User: The target is a bacterial methylmalonyl-CoA epimerase, and the binder is an antibody Fv.

Target: MIKIEHIGIAVKNLENSNQLFAKLFNQSPYKLEMVASEGVSTSFFQIGDNKIELLEATNEESPIYKFIEKKGEGIHHIAFDVKDIQQEMERLKNEGFILLNEIPKKGADNKLVCFLHPKTTNGVLIELCQEILEA

Starting design: VH: EVQLVQSGAEVKKPGSSVKVSCKASGGSFSDYAISWVRQAPGQGLEWMGVIWPFDGTTNYAQKFQGRVTITADESTSTAYMELSSLRSEDTAVYYCARSSSYLVYLDSWGQGTLVTVSS VL: NFMLTQPHSVSESPGKTVTISCTRSSGLILSMPIQWYQQRPGSAPTTVIYENSKRPSGVPDRFSGSIDSSSNSASLTISGLKTEDEADYYCQSHDASTKSIVFGGGTKLTVL

What site does the antibody cover?

Reply: Mainly a helix bearing E15, N18, Q19, A22 and K23, the following loop, and a strand running from Y30 to V35. Target residues have no prefix, while antibody residues take H: or L: and are numbered sequentially along each chain. CDR-L1 lies along the helix and loop, and CDR-H3 meets the strand. All structures are predicted, and each outcome is a comparison of computed interfaces, not a measurement. Every step starts from the best design so far, the template.

User: What does L:M32F do?

Reply: It is computed to be unfavorable, so the template stays. L:M32 rests against target L32, whereas the phenylalanine variant cannot be placed reliably. A rigid ring may fit here less well than flexible methionine.

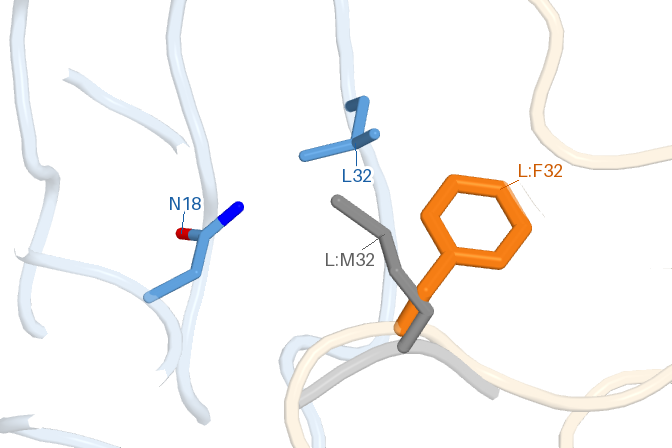
L:M32F near target N18 and L32, with the old side chain gray, the new one orange and target residues blue. Each close-up shows one of several predicted models, with close polar atoms joined by dashes; the text follows the consensus of the predictions, so the two can differ.

User: And H:S28T with H:W52I?

Reply: The modelled interface improves, and both enter the template. H:T28 grazes E134, where serine has no stable contact. Neither tryptophan nor isoleucine at H:52 touches the target consistently at this stage, so the contacts leave the gain largely unexplained.

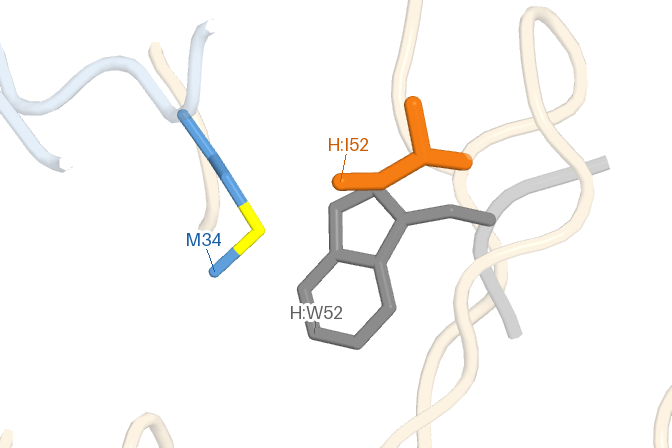
H:W52I shown with target M34.

User: How does L:S97G fare?

Reply: It scores level with the template and is not kept. Glycine gives up most of serine's contact with E15, while H:V104 gains contact with K31. The two changes may offset each other.

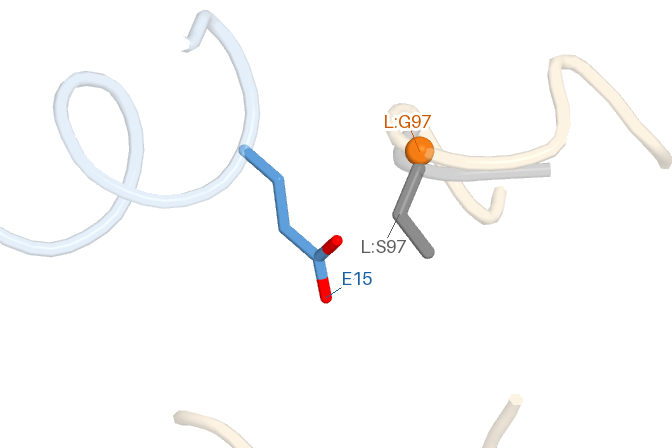
L:S97G beside target E15.

User: What about H:S100T plus L:S31R?

Reply: The calculation strongly disfavors the pair, which is dropped. In the template, H:S100 just brushes K31 and L:S31 sits against N18 and Q19, but the variant has no dependable placement. Arginine may be too large so close to the helix, though either substitution could be responsible.

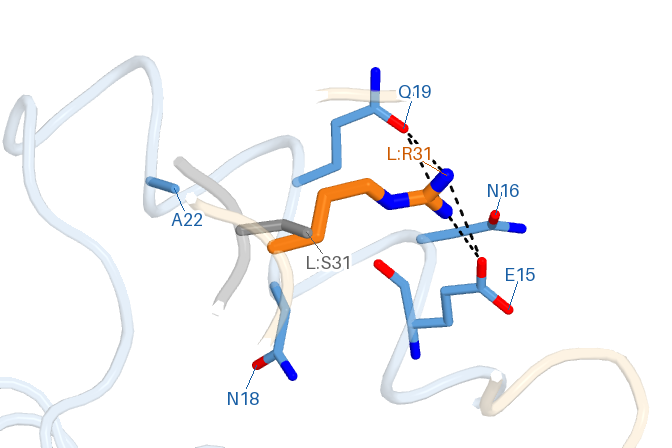
L:S31R among target E15, N18, Q19 and A22.

User: And H:Y102H together with L:S31L?

Reply: This step scores far below the template. H:Y102 lies against target L32 and shares a backbone hydrogen bond with it, while L:S31 meets N18 and Q19. With both replaced, the docking becomes uncertain. Histidine could keep a backbone bond, so altered ring packing or crowding by leucine seems more plausible.

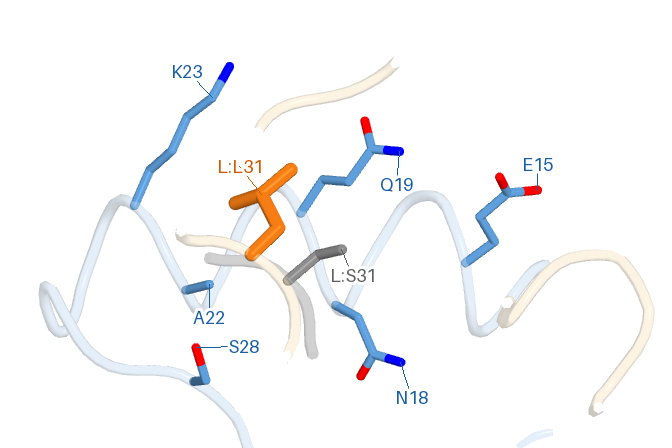
L:S31L with target N18, Q19, A22 and K23.

User: What happens with H:F54R and H:S101M?

Reply: They are favored by the calculation and carried forward. H:F54 has no lasting contact, and arginine there comes near the similarly charged K106. H:S101 rests on K31, whereas methionine only skims K31 and L32. Neither change obviously accounts for the improvement.

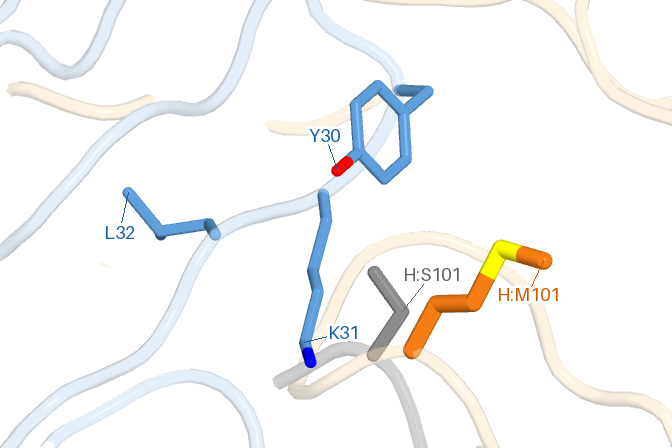
H:S101M by target Y30, K31 and L32.

User: How about L:G27P with L:E51D?

Reply: The modelled interface deteriorates sharply, so neither is kept. The original residues lightly touch Q19 and Y30, respectively, and the variant finds no reliable position. Proline may distort CDR-L1, or the shorter aspartate may fall short of Y30.

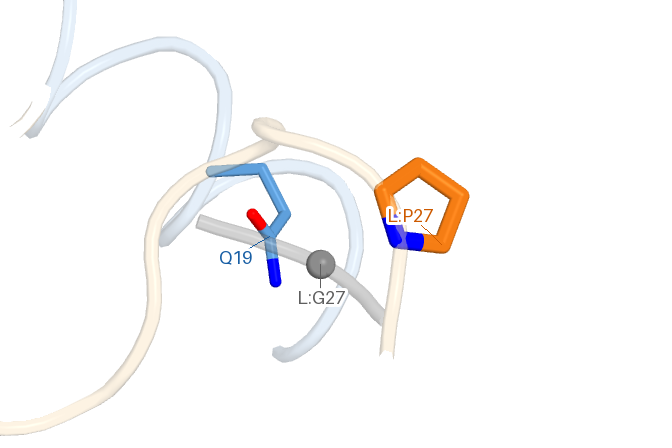
L:G27P near target Q19, with the variant laid onto the template's pose.

User: What does L:H94V do alone?

Reply: It is expected to help and joins the template. Valine touches target L32 less than histidine does, but L:K99 now reaches L32 and forms a salt bridge with E56, and H:I52 meets M34. The benefit therefore looks indirect, with a smaller side chain perhaps letting other residues settle onto the target.

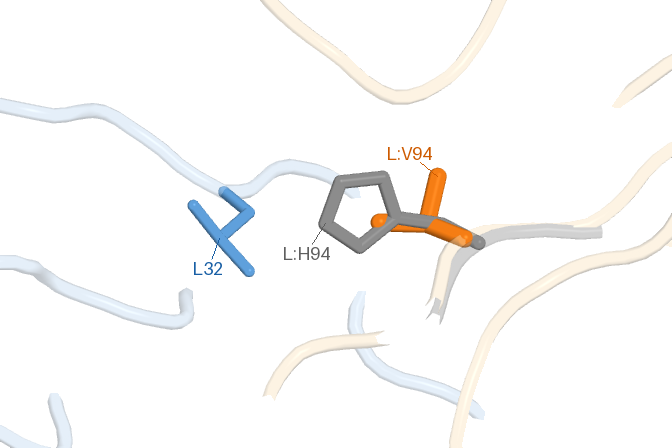
L:H94V next to target L32.

User: And H:D55S plus L:L28R?

Reply: That pair is computed to be highly unfavorable. H:D55 only grazes A36 and S37, but L:L28 lies against Q19 and K23, with its backbone hydrogen-bonded to Q19. The variant's placement is unreliable. Repulsion between arginine and K23 is one possible cause.

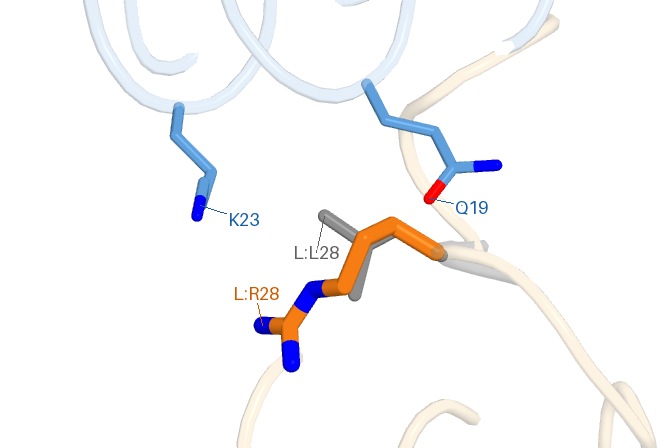
L:L28R with target Q19 and K23.

User: What about H:V104A with L:L28S?

Reply: It scores below the template, which stays. Alanine keeps valine's contact with K31. Serine keeps the backbone bond to Q19 but loses K23, and L:L30 lets go of N26 and Q27. New hydrogen bonds from L:S31 to E15 and N18 apparently do not compensate. Leucine may help seat the whole loop.

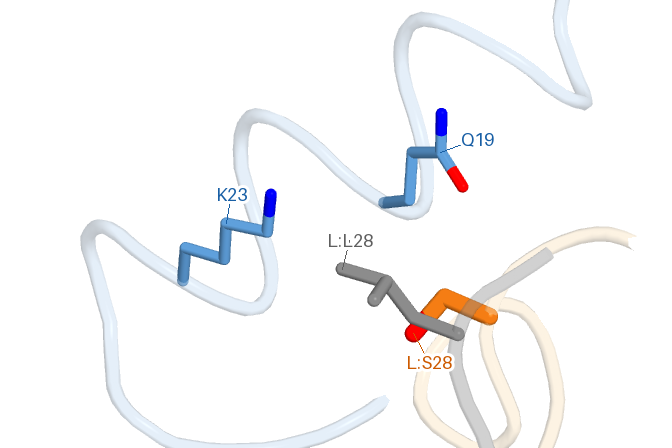
L:L28S beside target Q19 and K23.

User: And H:V104A with L:A96G instead?

Reply: This is expected to hurt badly. H:A104 again touches K31. Glycine retains the backbone hydrogen bond of L:A96 to E15 but loses its packing there, and L:L30 loses A22 and N26. Since both steps share H:V104A, the larger drop suggests that the methyl group of L:A96 matters, for contact or for restraining the loop.

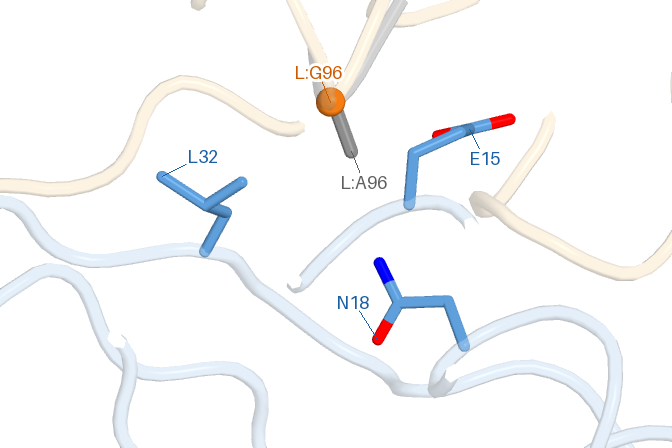
L:A96G among target E15, N18 and L32.

User: How do L:S31W and L:K99N fare?

Reply: They are heavily disfavored by the calculation. L:S31 fits against N18 and Q19, while L:K99 touches L32 and M34 and pairs with E56. No trustworthy arrangement emerges for the variant. Tryptophan may crowd the helix, and neutral asparagine cannot form the salt bridge.

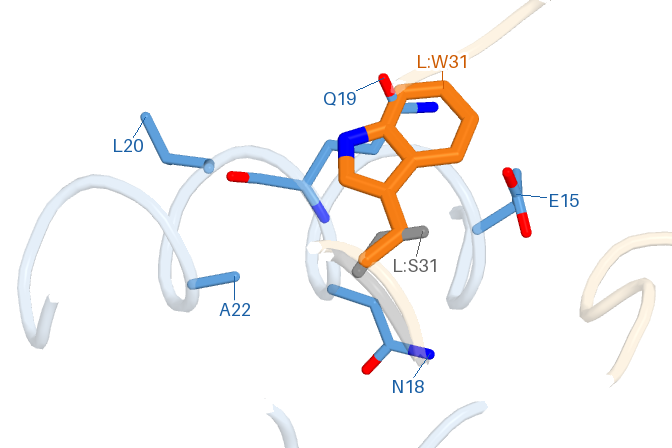
L:S31W near target N18, Q19 and A22, with the variant superimposed on the template's pose.

User: What of H:V104L plus L:S31T?

Reply: The step is computed to be about neutral, so the template is unchanged. Leucine extends valine's K31 contact to Y30 and L32. Threonine keeps serine's contacts and adds a hydrogen bond to Q19. However, L:L30 loses A22 and L:K99 loses L32, which may cancel those gains.

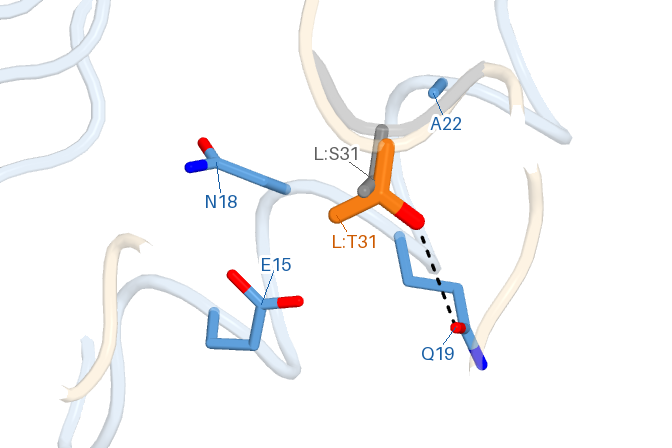
L:S31T with target E15, N18, Q19 and A22.

User: What does L:M32F do on the current template?

Reply: The modelled interface deteriorates greatly. Phenylalanine reaches N18 and P29 as well as methionine's partner L32, but L:L30 loses A22 and L:K99 loses L32. The ring may displace its neighbors, although the same losses occur in the preceding neutral step and so do not explain the size of the drop.

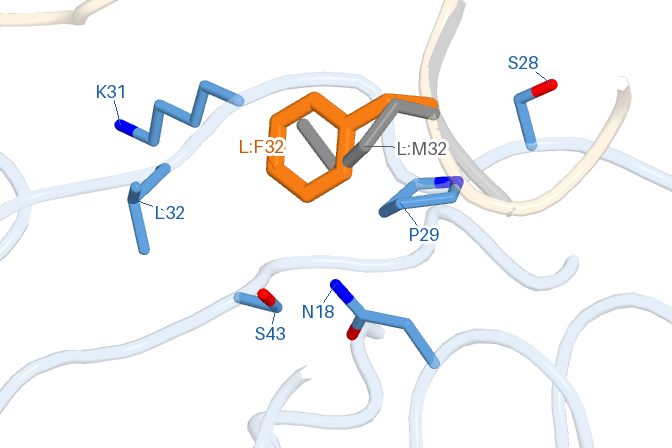
L:M32F among target N18, P29 and L32.

User: And H:D31R with L:S31T?

Reply: This pair scores above the template, and both are adopted. H:D31 sits near E134, another negative charge, whereas arginine lies against N110 and E134 and forms a salt bridge with E131. Threonine again adds its bond to Q19, and L:A96 gains L14. The charge reversal is a plausible contributor, but no variant isolates it.

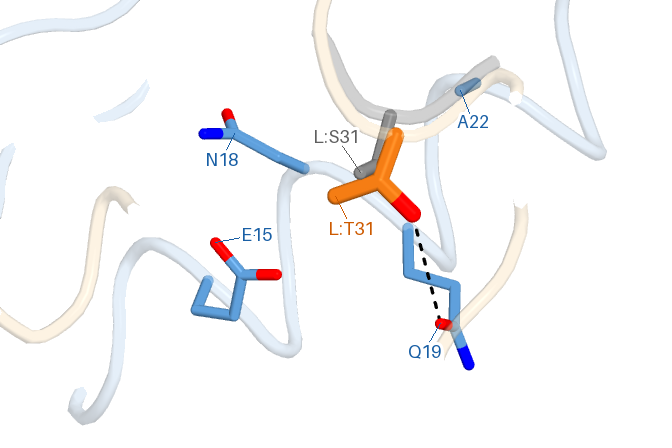
L:S31T alongside target E15, N18, Q19 and A22.

User: What about H:V104W and L:L28W?

Reply: They are expected to hurt and are not kept. H:W104 trades valine's Y30 and K31 contacts for L32 and M34, hydrogen-bonding to the L32 backbone. L:W28 keeps leucine's contacts and adds A22. Yet H:M101 loses K31, H:L103 loses M34 and L:L30 loses N26, suggesting that the large rings gain contact at their neighbors' expense.

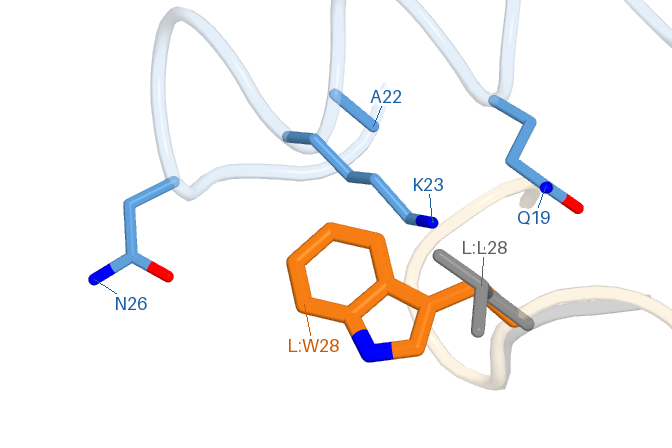
L:L28W by target Q19, A22, K23 and N26.

User: Which design is best overall?

Reply: The template carrying H:S28T, H:D31R, H:W52I, H:F54R, H:S101M, L:S31T and L:H94V. It scores far above the start, and its interface is predicted with confidence.

Final design: VH: EVQLVQSGAEVKKPGSSVKVSCKASGGTFSRYAISWVRQAPGQGLEWMGVIIPRDGTTNYAQKFQGRVTITADESTSTAYMELSSLRSEDTAVYYCARSSMYLVYLDSWGQGTLVTVSS VL: NFMLTQPHSVSESPGKTVTISCTRSSGLILTMPIQWYQQRPGSAPTTVIYENSKRPSGVPDRFSGSIDSSSNSASLTISGLKTEDEADYYCQSVDASTKSIVFGGGTKLTVL

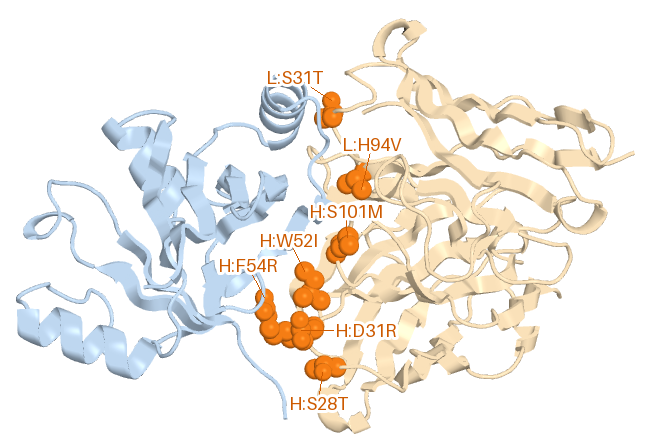
The whole final complex, with the target pale blue, the binder pale orange and side chains that differ from the start as orange spheres.

User: What does this target want from a binder?

Reply: Along the helix and loop, the predictions favor a closely fitted CDR-L1: leucines at L:28 and L:30, a small hydroxyl side chain at L:31 facing N18 and Q19, and flexible methionine at L:32. E15 is met by the positive charge of L:R24 and by the backbone and methyl group of L:A96.

On the strand, they favor moderately sized nonpolar side chains, with H:M101 and H:V104 joining H:Y102 around K31, and H:I52 and H:L103 against M34. Valine is preferred to histidine at L:94. The best model also pairs L:K99 with E56 and H:R31 with E131, matching acidic residues with positive charges.

The predictions disfavor phenylalanine at L:32 most clearly, because that substitution is made alone. Paired steps give more tentative reasons to avoid bulk at L:31, replacing L:L28 or L:K99, proline at L:27 and glycine at L:96. Throughout, extra contacts at one position do not ensure a better modelled interface, so check what its neighbors lose.